# Changes to a minibinder around a phenylalanine of a Fretibacterium protein

A phenylalanine projecting from a helix marked the binding site on the target, a predicted nucleotidyltransferase from Fretibacterium. All structures and shifts in binding described here were computed, and none was measured.

Target sequence: MLPSITLESEQGQLTKEHIAALIQPVAKKYGIKAVWIFGSRARGDHRPDSDVDLLIRLDGETVNGFAIGGIYNDLNKAIPNIDVDMIEESALEDRLKNLSRSHVNFKKNVLRERVLLYAEN

Starting minibinder, 94 residues: QSLKELKENAKGILKYMKKQKNEKLYSEFLKEFGKGFLDDEEYEKVVEKAEEAKNFETLLKILKELLKEIKSKKAREFAEFLISAVEKLLKENQ

Predicted complex (target, then binder):
């Protein structure tokens, strides 16, 4: 069951604090080093049905190549009825190697607007 | 890691790749498959073809070619699973 977004005051609102709580078990399961939110939900100009845009940092030495698929599956399960748009941090760096103006602007925007949701201690 | 878990993770990767606008993910996917399942000679063939994988159509072609040369029963089973999963994703785009 969707943990009711109907917490007492703002029914149907999915806040950054709620998202952080929902993704925490997934982050712990996979040993994710950090999770940030970016995009409209980080800026505060989102619609109720806006995607959840997440940037994740992994330990490249301990995570096998298919683990990203498991992470993606579990993040989408954790936040039902809303699409998760996930980017792994190294893919953000790969976009810079293309040197297109749109890719450079994208990375710049992500880094400017990101808000930390989870960090491994 | 069980073959069942690897298949589920692979389905997740393919769905993730469908949402991305990054052609490099297809070659990276092939290389991860090769590293996990192929001997050195087979892996060299993956490296030769990997840069040709730029979308699901070219990925499918390469997987089918590799299947013809894979020796390991486990690797053949996984490759057949991947082929089926990619074919399903291609049908969903029609």
């Amino acid at each position: 069951m969707l943990p009711s977004i109907t917490l007492e005051s703002e029914q149907g609102q999915l806040t950054k604090e709620h998202i952080a709580a929902l993704i925490q078990p997934v982050a712990k399961k996979y040993g994710i080093k950090a999770v940030w939110i970016f995009g409209s939900r980080a800026r505060g100009d989102h619609r109720p049905d806006s995607d959840v845009d997440l940037l994740i940092r992994l330990d490249g030495e301990t995570v096998n190549g298919f683990a990203i698929g498991g992470i993606y599956n579990d993040l989408n399960k954790a936040i039902p009825n809303i699409d998760v748009d996930m980017i792994e941090e190294s893919a953000l760096e790969d976009r810079l190697k293309n040197l297109s103006r749109s890719h450079v602007n994208f990375k710049k925007n992500v880094l400017r607007e990101r808000v930390l949701l989870y960090a491994e201690n | 890691q069980s073959l069942k878990e690897l298949k589920e993770n692979a389905k997740g990767i393919l769905k993730y790749m469908k949402k991305q606008k990054n052609e490099k993910l297809y070659s990276e996917f092939l290389k991860e498959f090769g590293k996990g399942f192929l001997d050195d000679e087979e892996y060299e063939k993956v490296v030769e073809k990997a840069e040709e994988a730029k979308n699901f159509e070219t990925l499918l072609k390469i997987l089918k070619e590799l299947l013809k040369e894979i020796k390991s029963k486990k690797a053949r089973e996984f490759a057949e699973f991947l082929i089926s999963a990619v074919e399903k994703l291609l049908k969903e785009n029609q």

At the start, that phenylalanine, F66, lay against binder N9, I13, F29 and F78. Nearby, binder Y16 rested on target I68, Y72 and M86.

## Trial 1: K19->R/Y26->H

Binder K19, in helix 1, grazed target Y72, D83 and V84, while Y26, in helix 2, had no lasting contact. The variant was expected to be a weaker binder than the start, which remained the running best. It could not be placed reliably on the target, leaving the cause unclear.

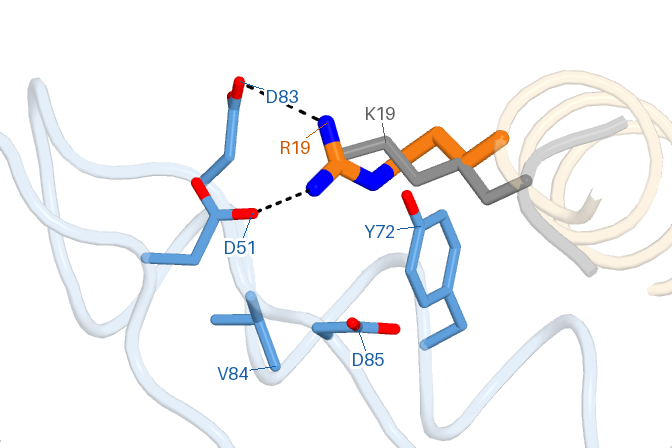
K19->R near target D51, Y72 and D83, with the old side chain gray, the new one orange and target residues blue. Here and below, any dashes link polar atoms that lie close in one sampled model; the discussion ignores those that don't recur across predictions.

## Trial 2: G36->Q/E51->K

Neither binder G36 (helix 2) nor E51 (helix 3) steadily touched the target. This pair was expected to give a stronger binder and was carried forward. Q36 reached target F66, although binder I13 left that ring and Q20 lost its hydrogen bond to target R95. Added cover for F66 may have helped, but neither change was tested alone.

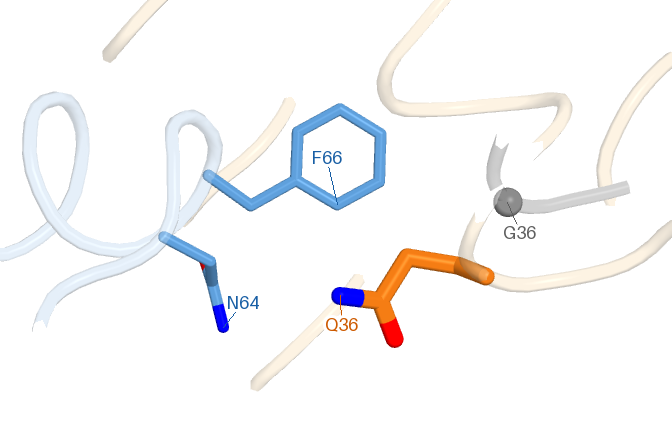
G36->Q beside target N64 and F66.

## Trial 3: Y16->S/K21->G

Binder Y16, in helix 1, lay on target I68, Y72 and M86; loop residue K21 had no stable partner. A much weaker binder was expected, and both changes were dropped. No dependable pose emerged. Serine probably left the hydrophobic patch uncovered, though glycine could also have loosened the loop.

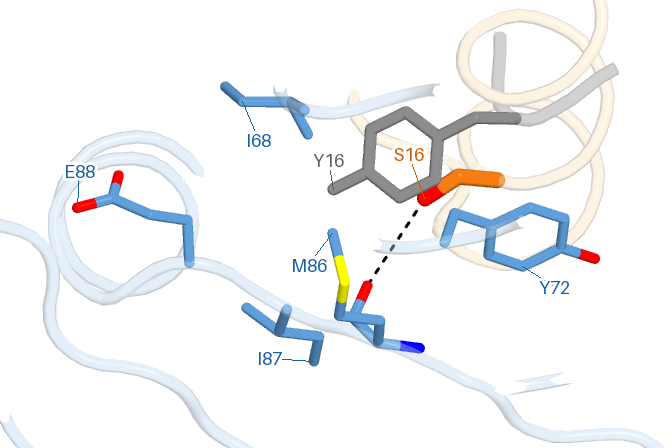
Y16->S with target I68, Y72 and M86.

## Trial 4: Y16->L/Q36->L

Leucines replaced binder Y16, on that same patch, and Q36, on target F66. Expected binding was about unchanged, so the running best stood. L16 kept only target Y72, while L36 met N64 and F66. Binder A10 and I13 also gained contact with F66, and binder Q1 hydrogen-bonded to N64, perhaps offsetting the lost ring.

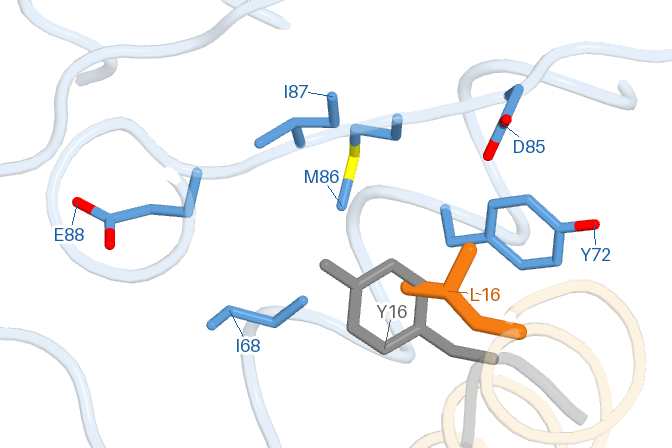
Y16->L facing target I68, Y72 and M86.

## Trial 5: N9->T/F33->Y

Binder N9 (helix 1) leaned on target F66, which F33 (helix 2) only brushed. The variant was expected to be a far weaker binder and was discarded. Its placement was uncertain. A branched threonine or an added hydroxyl might have disturbed the pocket for F66.

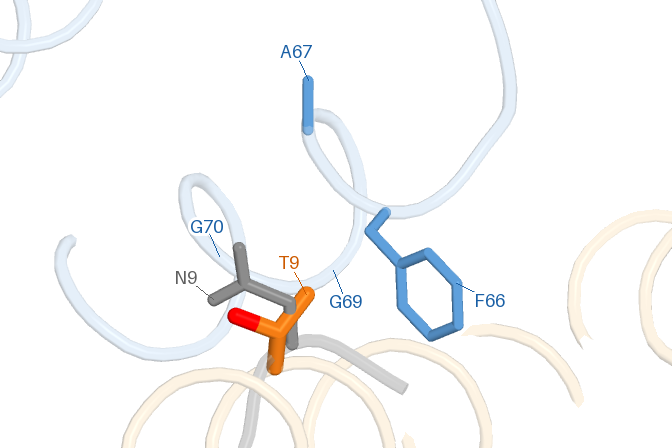
N9->T near target F66, A67, G69 and G70.

## Trial 6: E44->K/E48->K

Binder E44 and E48, in helix 3, lay away from the target. Reversing their charges was expected to make neither a stronger nor a weaker binder, and the glutamates stayed. The lysines found no partners either, which likely explained the indifference.

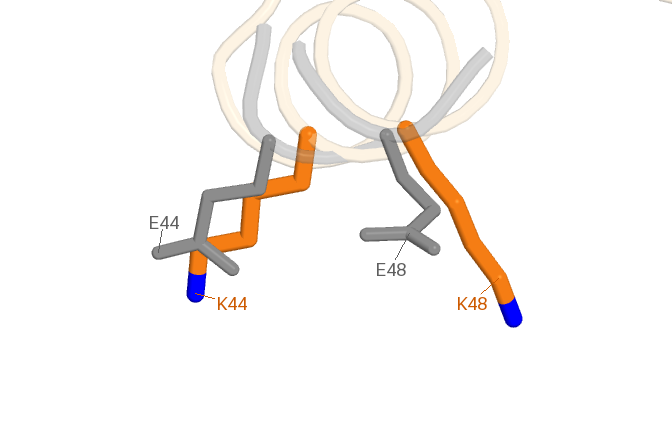
E44->K/E48->K, with no target residue near enough to draw.

## Trial 7: I13->M/D39->N

In the running best, binder I13 (helix 1) touched target I68, and loop residue D39 had no consistent contact. The result was expected to be a stronger binder and became the running best. M13 still met I68 and N39 remained free, while binder N9 gained target G70 and binder A10 gained F66. Flexible, unbranched methionine may have let helix 1 settle closer, although N39 could have contributed.

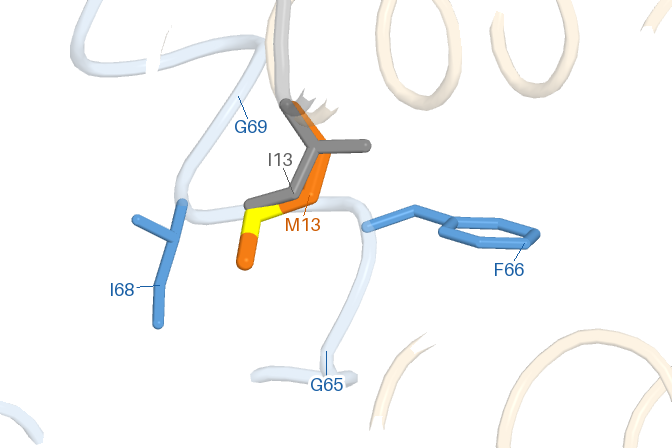
I13->M among target G65, F66, I68 and G69.

## Trial 8: G12->R/F33->V

Binder G12 (helix 1) skimmed target G69, Y72 and N73, and binder F33 skimmed F66. A far weaker binder was expected, so neither change was kept. V33 contacted F66, while R12 pressed on target G69, G70 and N73, near the positive K77. Hydrogen bonds from binder E8 to target N73 and binder Q20 to target M86 disappeared, suggesting crowding, possibly with charge repulsion.

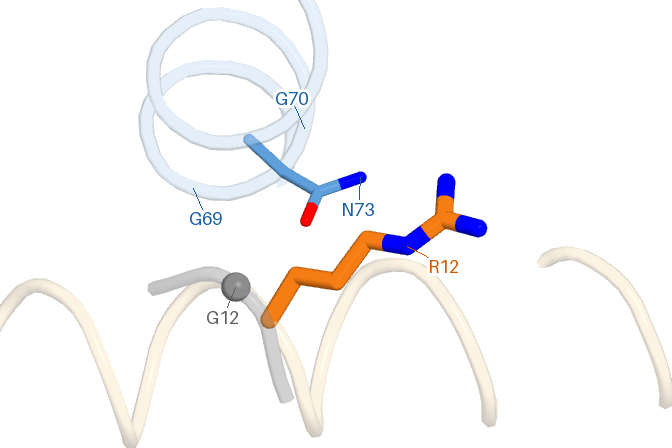
G12->R opposite target G69, G70 and N73.

## Trial 9: N22->D/K73->P

Binder N22, in a loop, and K73, in helix 5, made no persistent target contact. The variant was expected to bind about as well as the running best and was set aside. Both replacements also stayed clear of the target.

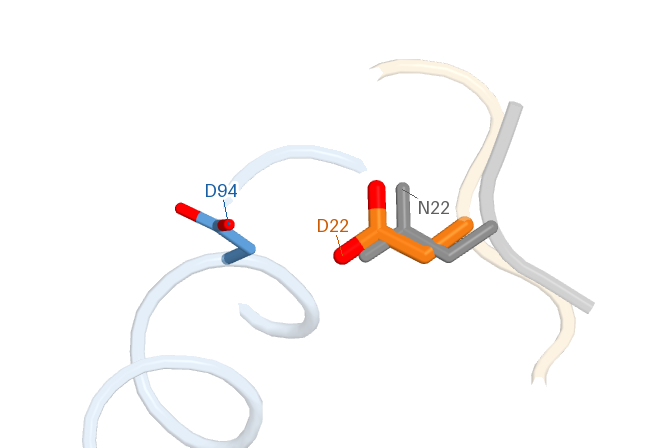
N22->D with target D94.

## Trial 10: K7->Q/N22->D

The same loop change came with one at binder K7, a helix 1 residue likewise without a target partner. Expected strength hardly moved, and the running best was retained. Neither Q7 nor D22 engaged the target, consistent with tolerant positions.

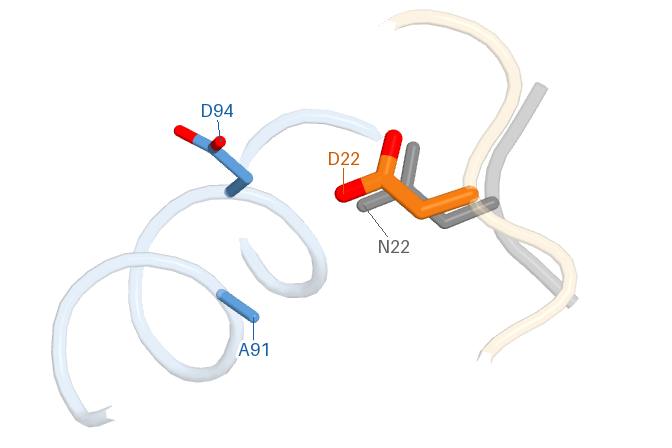
N22->D near target A91 and D94.

## Trial 11: M13->I/Q36->G

Binder M13, on target I68, and Q36, on target F66, reverted to their starting residues. This was expected to make a much weaker binder and was not adopted. I13 met F66 and G36 had no partner; binder N9 lost target G70, and binder E32 lost N64. Because K51 and N39 remained in the binder, the result pointed to the value of M13, Q36 or both.

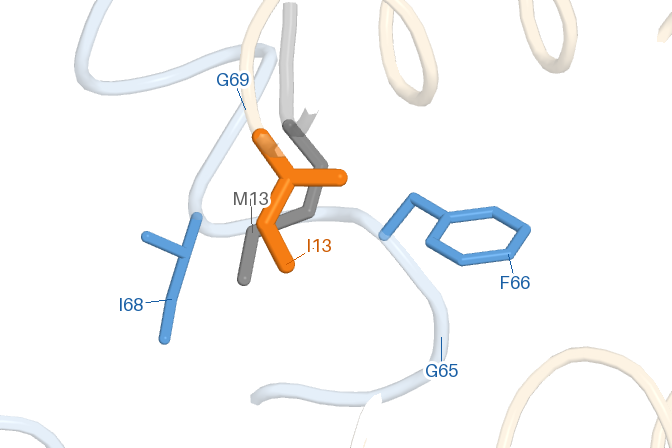
M13->I beside target F66 and I68.

## Trial 12: Q20->G/F33->N

Binder loop residue Q20 hydrogen-bonded to the backbone of target M86, and binder F33 lightly touched F66. The variant, expected to be a far weaker binder, was dropped. G20 lost the bond; N33 met F66, but binder A10 and F29 came off it. The missing anchor, a polar residue in a hydrophobic pocket, or both could have been responsible.

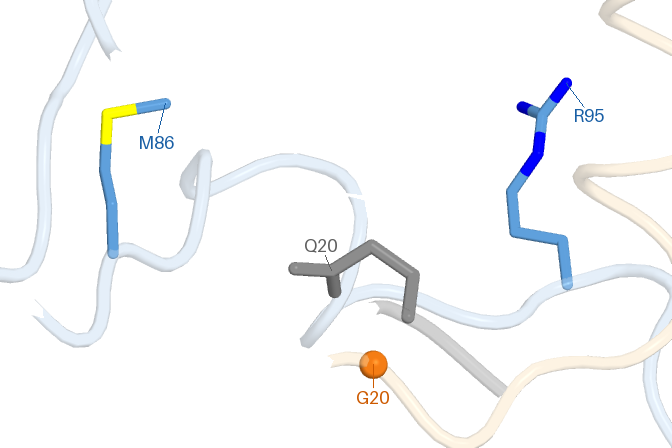
Q20->G near target M86 and R95.

## Trial 13: A10->V/K19->R

In binder helix 1, A10 sat against target F66, and K19 by now lay on target Y72. A comparable binder was expected, leaving the running best in place. V10 and R19 preserved those contacts, and R19 added a hydrogen bond to Y72 and a salt bridge to target D51. Binder F78 left F66, however, possibly cancelling any gain.

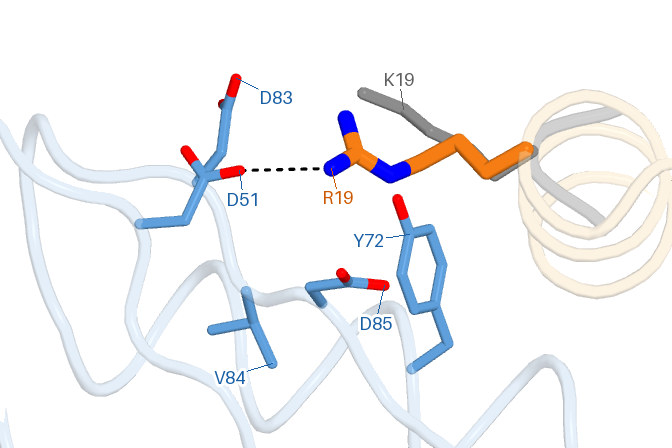
K19->R alongside target D51, Y72 and D83.

## Trial 14: A10->I/F33->L

Binder A10 and, more faintly, F33 touched target F66. Their replacement was expected to leave binding much the same and was not retained. Both I10 and L33 lay against F66, while binder F78 lost it, N9 lost target G70 and E32 lost target N64. The pocket seemed to trade some contacts for others.

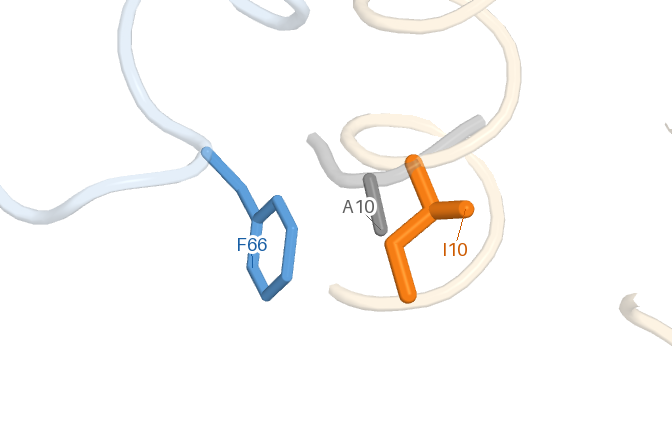
A10->I next to target F66.

## Trial 15: N9->Q/E32->D

Binder N9 contacted target F66 and G70. Binder E32 (helix 2) lay along target N64, G65 and F66, hydrogen-bonding to the G65 backbone. The variant was expected to be a similar binder, and the running best held. Q9 kept both partners, whereas the shorter D32 kept only F66, suggesting that the hydrogen bond was dispensable here.

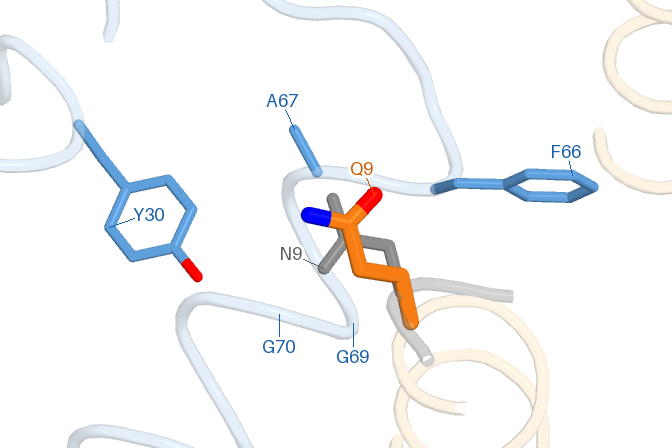
N9->Q with target Y30, F66 and G70.

## Trial 16: K24->Y/Q36->E

In binder helix 2, K24 formed a salt bridge with target D94, and Q36 touched target F66. No clear difference in binding was expected, and neither change was carried forward. Y24 merely grazed target S90 and D94, and E36 had no firm contact. The contacts did not explain why these losses cost so little.

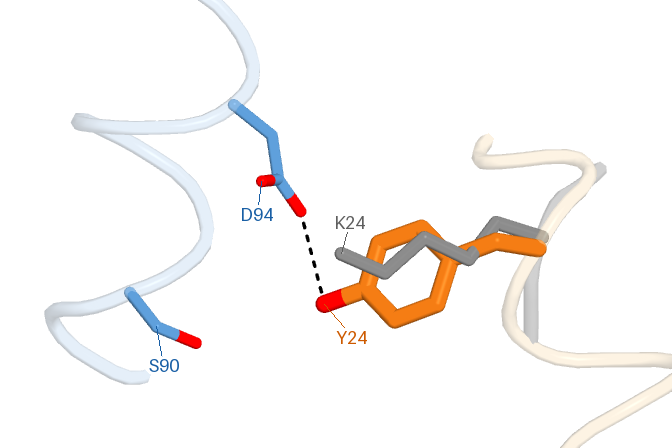
K24->Y beside target S90 and D94.

## Trial 17: A10->R/E32->H

Binder A10 and E32 both bordered target F66, with E32 extending to N64 and G65. The pair was expected to yield a much weaker binder and was discarded. No trustworthy pose was found. A long, charged arginine plausibly suited the pocket poorly, but histidine may have shared the cost.

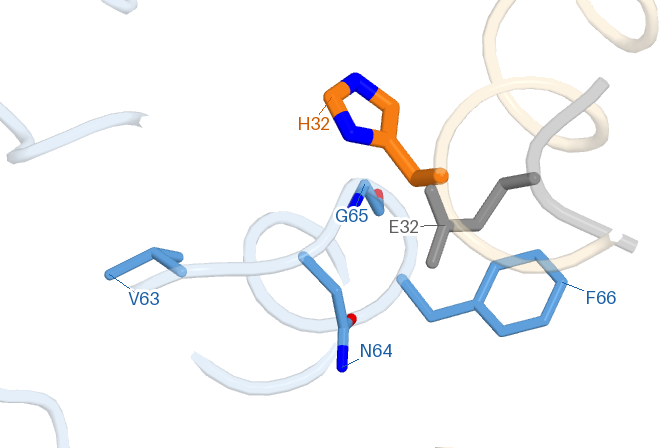
E32->H laid onto the earlier design's pose, near target N64, G65 and F66.

## Trial 18: A10->F/G12->Y

Aromatic residues replaced binder A10, against target F66, and G12, in faint contact with target G69, Y72 and N73. A far weaker binder was expected, so the running best remained. F10 met F66, and Y12 covered target G69, Y72, N73 and N76, but the pose shifted. Despite new polar contacts, binder E8 and Q20 lost their hydrogen bonds to N73 and M86, and binder F29 left F66. The added bulk probably displaced helix 1.

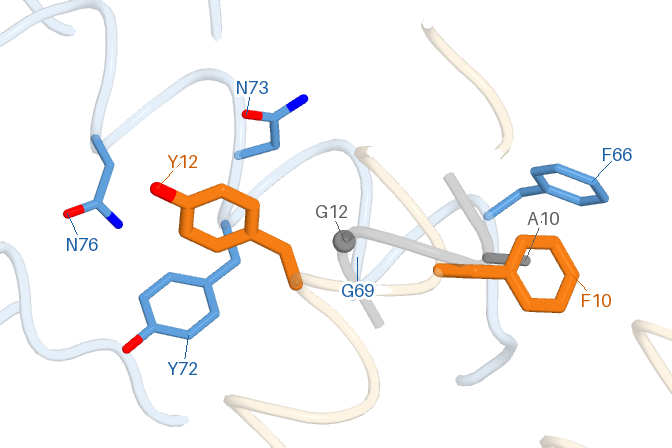
A10->F/G12->Y with target F66, G69, Y72, N73 and N76.

## The design carrying I13->M/G36->Q/D39->N/E51->K

The overall best came from trial 7. It was expected to be a far stronger binder than the start, and its interface was predicted with confidence.

Final sequence: QSLKELKENAKGMLKYMKKQKNEKLYSEFLKEFGKQFLNDEEYEKVVEKAKEAKNFETLLKILKELLKEIKSKKAREFAEFLISAVEKLLKENQ

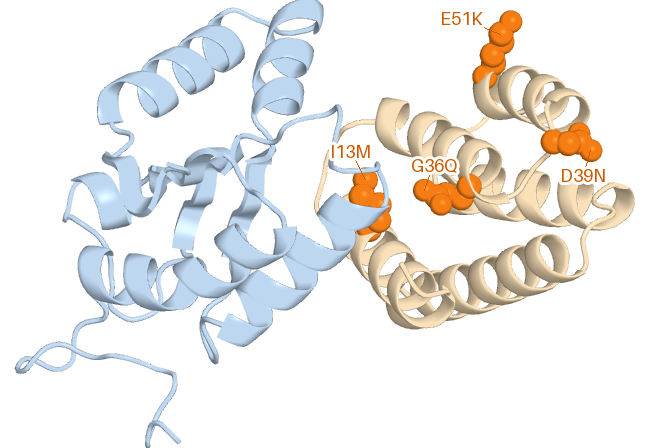
The whole final complex, with the target pale blue, the binder pale orange and side chains differing from the start as orange spheres.

## What the predictions favored

The predictions favored enclosing target F66 with binder N9, A10, F29, E32, Q36 and F78, while methionine at 13 lay on target I68. M13 and Q36 together were preferred to isoleucine and glycine, although leucine and glutamate were tolerated at 36. Within paired changes, position 10 accepted valine or isoleucine, 9 glutamine, 32 aspartate and 33 leucine.

Beside this pocket, they favored a large hydrophobic side chain at binder 16 for the patch around target Y72, glutamine at 20 for the M86 backbone, and glycine at 12, where the helices passed closely. Extra polar contacts at 19 and charge reversals at 44 and 48 brought no evident predicted benefit.

The changes to avoid, each seen only alongside another, were bulk at binder 12, arginine or phenylalanine at 10, serine at 16, glycine at 20, and tyrosine, valine or asparagine at 33. Threonine at 9, glycine at 21 and histidine at 32 fell under the same suspicion.